# A minibinder against a Chloroflexota 3'-5' exonuclease

The starting design is a 67-residue, three-helix minibinder set against a 3'-5' exonuclease, or possibly one domain of it, from a Chloroflexota bacterium. All structures and binding changes here are computed, and none has been checked by measurement.

Target sequence: MDFVAIDVETANSARASICQIGVARYTGGVLTDEWVSYIDPEGEFGVWQVQIHGIQASTVEGSPTYSDVVDELYAFLDDSIVVSHSPFDQQAITKSAVRYGVRPPRAQWVDSIVVAKRTWPEHANRGYKLDQMCDQLDYEFEHHDALEDAKAAGHVAISAVKYSGNSLSKWIGGSWA

Starting design: SLKEEIEILFPAAMAVFRRIYKMDPEDPEAKVLRPILRALLQQLIEARKEAGEGGKDDEELLEDANQ

Here is the predicted structure of the unmutated complex.
Amino acid sequence: MDFVAIDVETANSARASICQIGVARYTGGVLTDEWVSYIDPEGEFGVWQVQIHGIQASTVEGSPTYSDVVDELYAFLDDSIVVSHSPFDQQAITKSAVRYGVRPPRAQWVDSIVVAKRTWPEHANRGYKLDQMCDQLDYEFEHHDALEDAKAAGHVAISAVKYSGNSLSKWIGGSWA
Amino acid sequence: SLKEEIEILFPAAMAVFRRIYKMDPEDPEAKVLRPILRALLQQLIEARKEAGEGGKDDEELLEDANQ
């Protein structure tokens, strides 16, 4: 199973306010490459978002903008199955591409929440948020940055494939089939 | 007092925000929680305004929660 896991953090309520991106490439179910960057959102940091992720204006001082990292980021995402834990990350990437006048990546998106719900319907009363899923799968990770959250989402996807025998391509676009 | 009201409202709104952060807007839980967050933010914004404080971040989040 080959895919890229992604997680982003946003500086404020706008989806195009990305301030961190983490990606992890998996080949044959094994982590083979990774990339993480702080991103200058070219805008304000909201108190609400800072309370969630701890990234503030001083954290991203001197960091590249979204358009500065497109070539490197899209080298991971283009022609890939891209896993994220909810539609949030796809929305943030799509709106950032519009904001900076660049094309969106050529990615086939999979929502690991949908995968988890279909694979383990019994988790409905325990929850499908990333930390809840990791606890139930005995996966320990550090909630410190987008790269570690991306790897956790990747682990959910790998565990679901191993448990169900289904391929990730079955879940492209968040569909049942 | 307004100070006491703000000290209750902000943590309550933050707890709801943490639960819906990055949640699919079509999730049934998000559909329940979003109106609650809107109501708490409206009260927080009003209390801060009466106390002579700014609430720009709260207003931006409220605007997002209305979408």

Binder residues from all three helices surround the target's W48, while the loop after helix 1 reaches the target's acidic D7 and E9. Each mutant is built on and compared with the template, meaning the best design so far.

## 1. K22L

The binder's loop residue K22 forms salt bridges with target D7 and E9, hydrogen-bonds to V8 and S86, and rests against F88. With leucine there, computed binding goes down sharply, and no reliable pose emerges. Leucine probably cannot compensate for the positive charge lost beside two carboxylates.

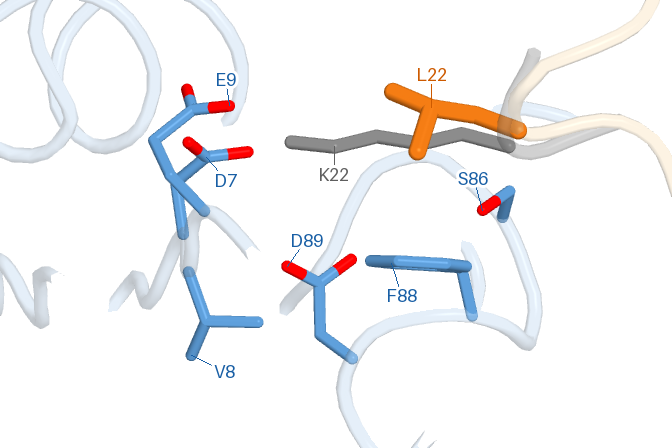
K22L beside target D7, E9 and F88, with the old side chain gray, the new one orange and target residues blue. Throughout, dashed lines are the polar contacts of just the one model drawn; the text goes by what most predictions agree on, which may be fewer bonds.

## 2. F17W, Y21W and D24Y

In the binder, F17 of helix 1 lies against target W48 and I52, loop residue Y21 contacts E9 and I52, and loop residue D24 touches P87 near D111. Computed binding goes down steeply, leaving the placement uncertain. The larger rings may crowd the interface, but no single replacement can be blamed.

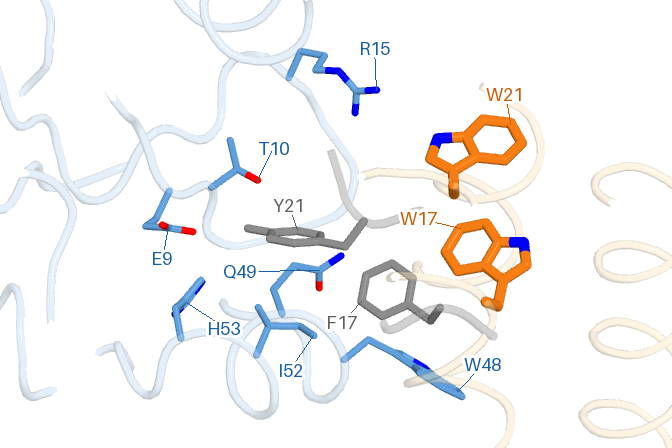
F17W and Y21W, overlaid on the template's pose, near target E9, W48 and I52.

## 3. F17D

This mutant changes only the binder's F17, the ring against target W48 and I52. Computed binding goes far down, with no dependable pose. A short, charged aspartate likely suits this hydrophobic surface poorly.

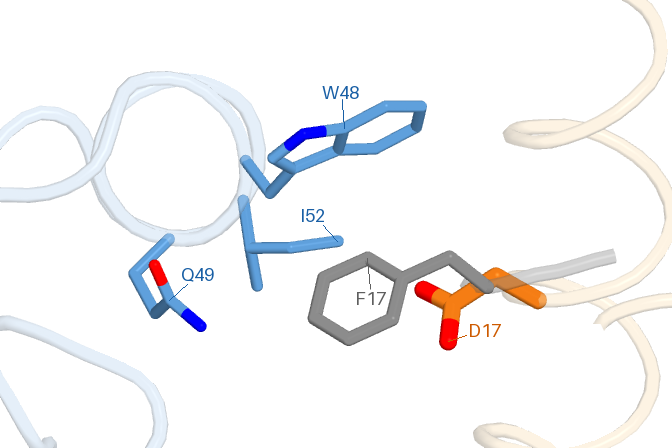
F17D, overlaid on the template's pose, with target W48, Q49 and I52.

## 4. R19Q

R19, in the binder's helix 1, only grazes target K129. Computed binding holds steady. Glutamine hydrogen-bonds to K129, apparently to little effect, and the replacement is not kept.

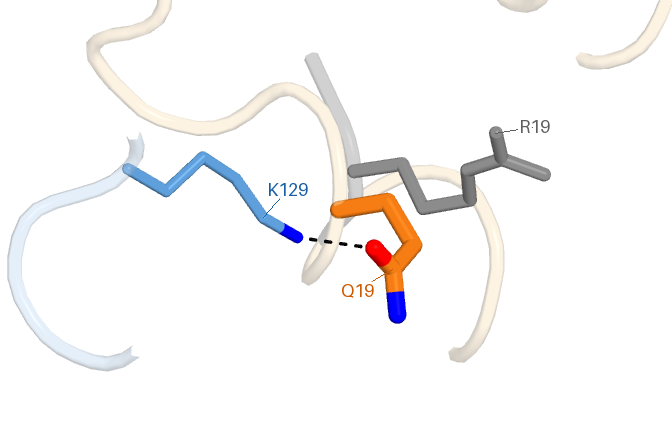
R19Q next to target K129.

## 5. F17Y

A hydroxyl is added to the binder's F17 ring, which sits on target W48 and I52. Computed binding goes up, and this mutant becomes the template. Tyrosine retains both contacts and hydrogen-bonds to target Q49, while binder D64 gains a salt bridge with target R15. The likely advantage is a polar bond added without sacrificing aromatic packing.

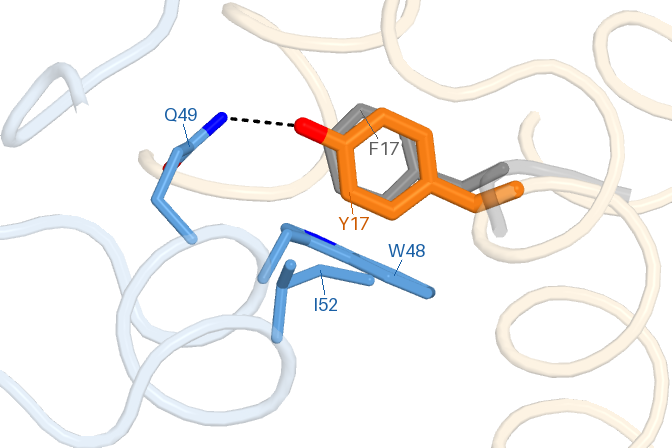
F17Y among target W48, Q49 and I52.

## 6. Q43E

The binder's Q43, in helix 2, has no lasting contact with the target. The replacement leaves computed binding about level and is dropped. Glutamate finds no partner either, which probably explains the tolerance.

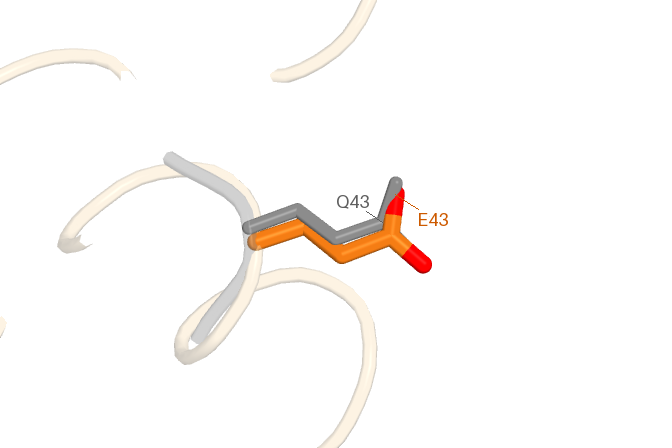
Q43E, with no target residue close enough to draw.

## 7. D58V

In the binder's helix 3, D58 both touches and hydrogen-bonds to target W48. Valine sends computed binding down by a wide margin, and the complex cannot be modelled with confidence. The tryptophan's ring NH presumably needs an acceptor, which valine's side chain lacks.

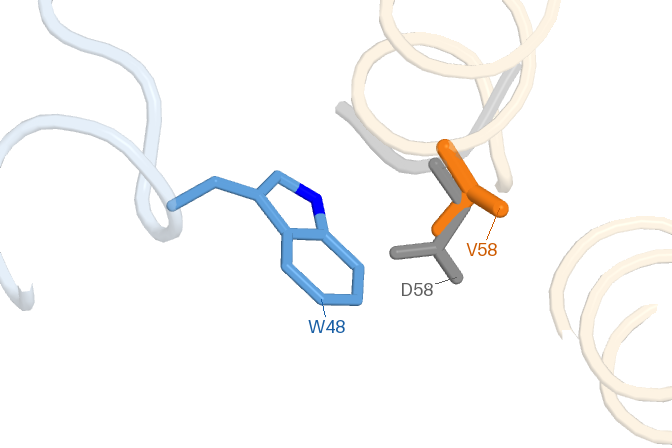
D58V beside target W48.

## 8. Y21M

In this template, binder Y21 hydrogen-bonds to target E9, lies against I52 and H144, and bonds to K129 through its backbone. Computed binding goes down heavily, without a trustworthy pose. Methionine is hydrophobic but has neither ring nor hydroxyl, and either loss could matter.

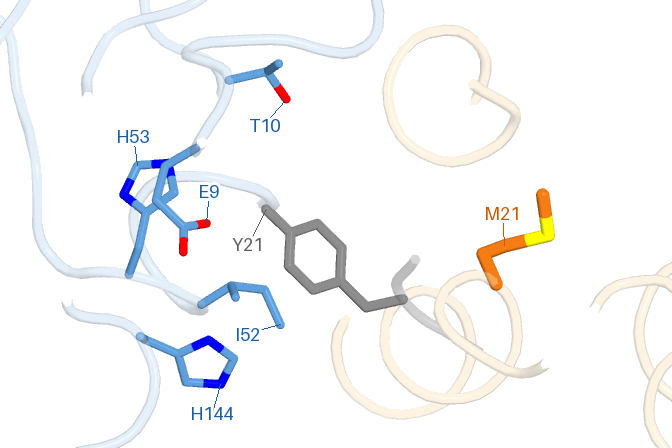
Y21M, overlaid on the template's pose, near target E9, I52 and H144.

## 9. A13G

The methyl group of binder A13, in helix 1, presses on target W48. Without it, computed binding goes up, giving a new template. Glycine hardly reaches W48, so the contacts do not explain the gain. The tryptophan may simply have more room.

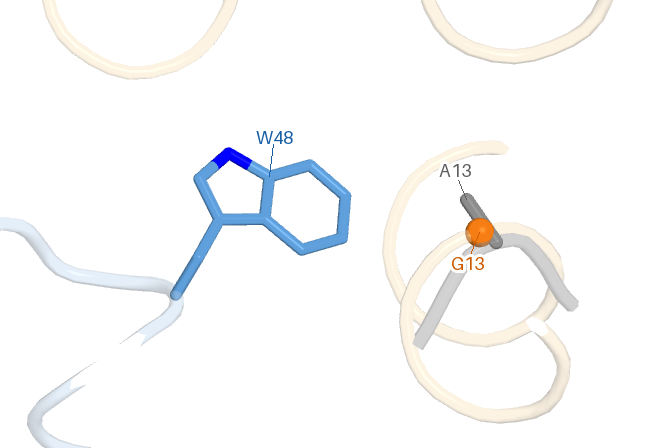
A13G next to target W48.

## 10. Y21T

Threonine replaces binder Y21, which bonds to target E9 and leans on I52. There is a large drop in computed binding, and no clear pose remains. Threonine has a hydroxyl but is probably too short to reach E9. Together with methionine, it suggests that this site needs a polar tip on a long ring.

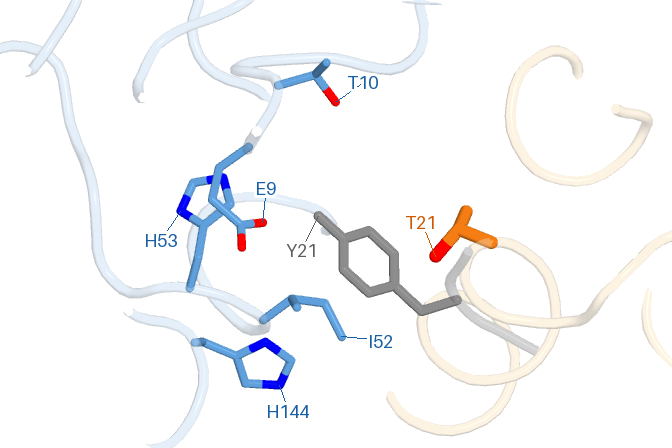
Y21T, overlaid on the template's pose, near target E9, I52 and H144.

## 11. D24P

The binder's loop residue D24 sits close to the like charge of target D111. Computed binding goes up strongly, and the mutant takes over as template.

Proline nestles against target P87 and W176. Binder M23 now touches target I113, and binder E26 and D27 meet W176, though D27 loses its salt bridge with target K117. Proline likely removes a repulsion and stiffens the loop against a nonpolar patch.

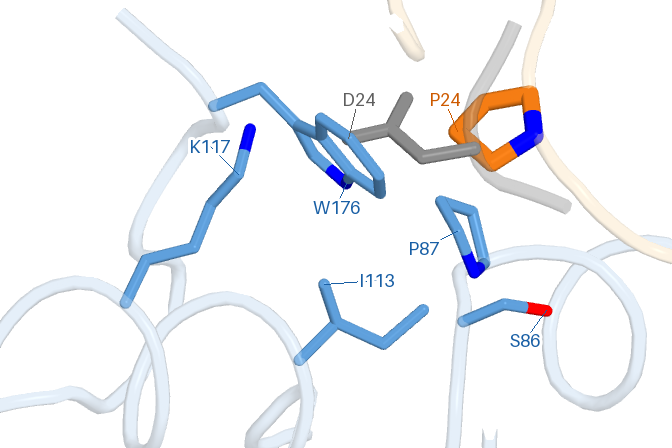
D24P near target P87, I113 and W176.

## 12. A39E

A39, in the binder's helix 2, makes no steady contact with the target. Computed binding barely moves, so the template stays. Glutamate is also out of contact. Target K129 gains a salt bridge with binder E29 and loses a hydrogen bond to the backbone of binder R18, changes that may cancel.

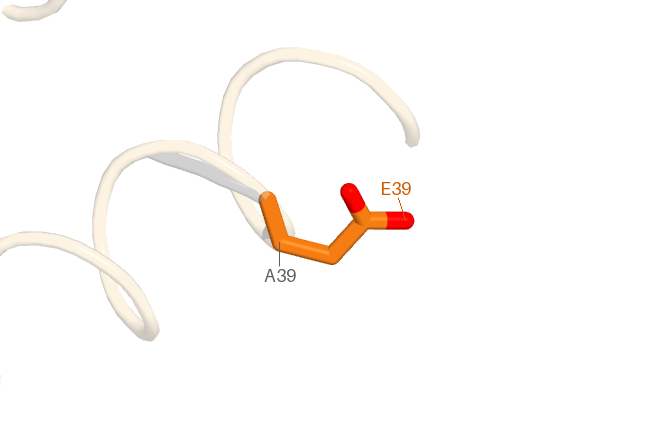
A39E, with no target residue within drawing range.

## 13. R19A

Alanine replaces binder R19, which brushes target K129. Computed binding is essentially unchanged, and arginine stays. The binder's backbone now bonds to K129 from A19 instead of R18. As with glutamine, the side chain seems to matter little.

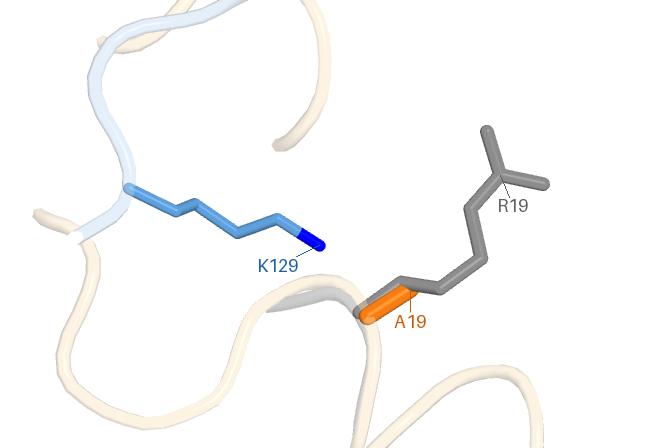
R19A beside target K129.

## 14. K3Q, G54S and N66S

The binder's K3 (helix 1), G54 (a loop) and N66 (helix 3) all lack persistent target contacts. Computed binding goes up, and all three replacements enter the template. None of the new residues engages the target, and binder R18 loses its backbone bond to target K129. The contacts do not account for the gain, and no one replacement can be credited.

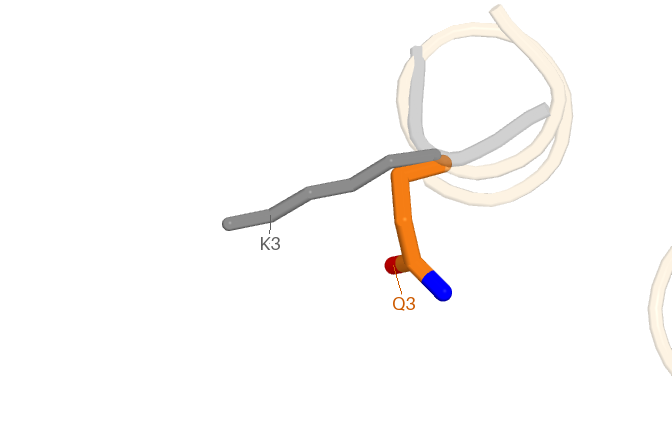
K3Q, with no target residue near enough to show.

## 15. K22M

Methionine replaces binder K22, still paired with target D7 and E9 and lying against F88. Computed binding goes a long way down, and the pose becomes unreliable. Methionine approximates lysine's shape, so the missing charged tip is the likely cause.

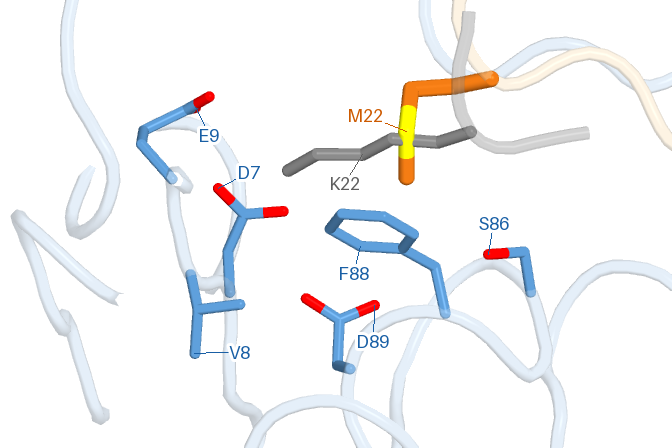
K22M facing target D7, E9 and F88.

## 16. K22S

Serine replaces the same binder lysine at target D7 and E9. Again computed binding goes down sharply, with no convincing pose. Polarity alone seems insufficient, since serine is short and, like leucine and methionine, uncharged.

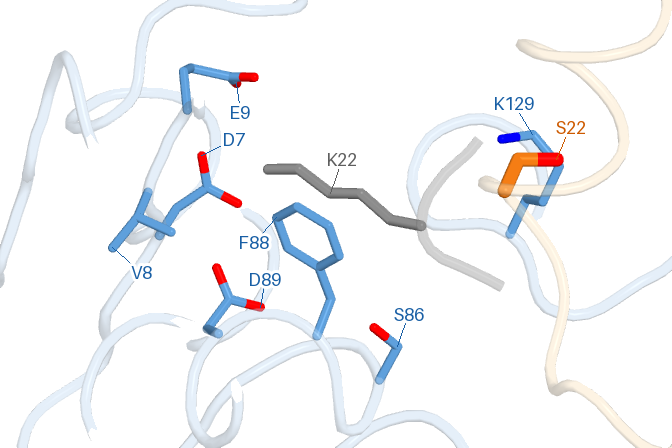
K22S, overlaid on the template's pose, near target D7, E9 and F88.

## 17. P24D

Binder P24, resting on target P87 and W176, reverts to aspartate. Computed binding goes down, and proline is retained. Aspartate still touches P87 but again lies near the negative charge of target D111. Binder M23 loses target I113 and binder D27 loses W176, although binder R18 regains its backbone bond to target K129. This supports the inference that proline helps by avoiding repulsion and seating the loop.

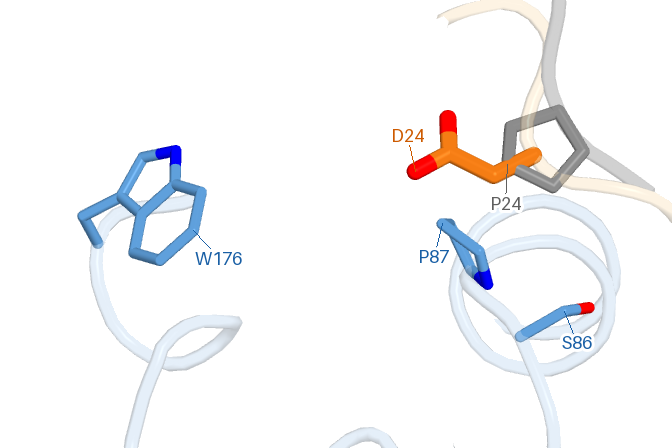
P24D with target S86, P87 and W176.

## The final design

The best design is mutant 14, which carries K3Q, A13G, F17Y, D24P, G54S and N66S. Its computed binding is far above that of the start, and its interface is predicted with confidence.

Final sequence: SLQEEIEILFPAGMAVYRRIYKMPPEDPEAKVLRPILRALLQQLIEARKEAGESGKDDEELLEDASQ

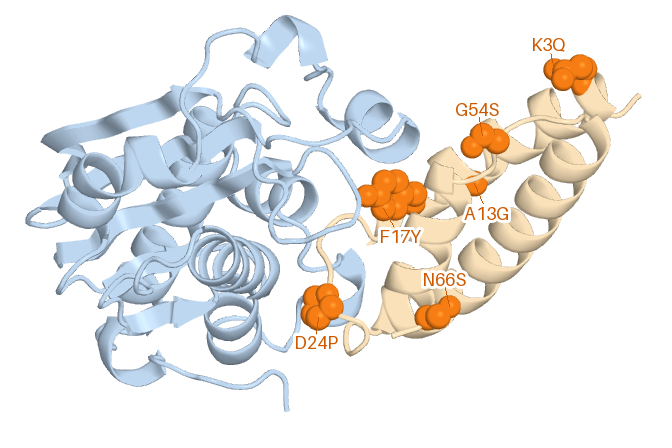
The final complex, with the target pale blue, the binder pale orange and side chains that differ from the start as orange spheres.

## What this target wants from a binder

The predictions favor enclosing target W48 with hydrophobic side chains, here the binder's F10, M14, Y17, L41, L44 and L61, although only position 17 among these is varied. Tyrosine does best there, adding a bond to target Q49. Binder position 58 appears to need a hydrogen-bond acceptor such as aspartate, and position 13 fares better as glycine than as alanine.

In the binder's loop, the predictions favor lysine at 22 for target D7 and E9, tyrosine at 21 for E9 and I52, and proline at 24 for P87 and W176. They argue against a neutral residue at 22, methionine or threonine at 21, valine at 58, and aspartate at 17 or 24. The replacements tried at binder positions 19, 39 and 43 make little difference to computed binding.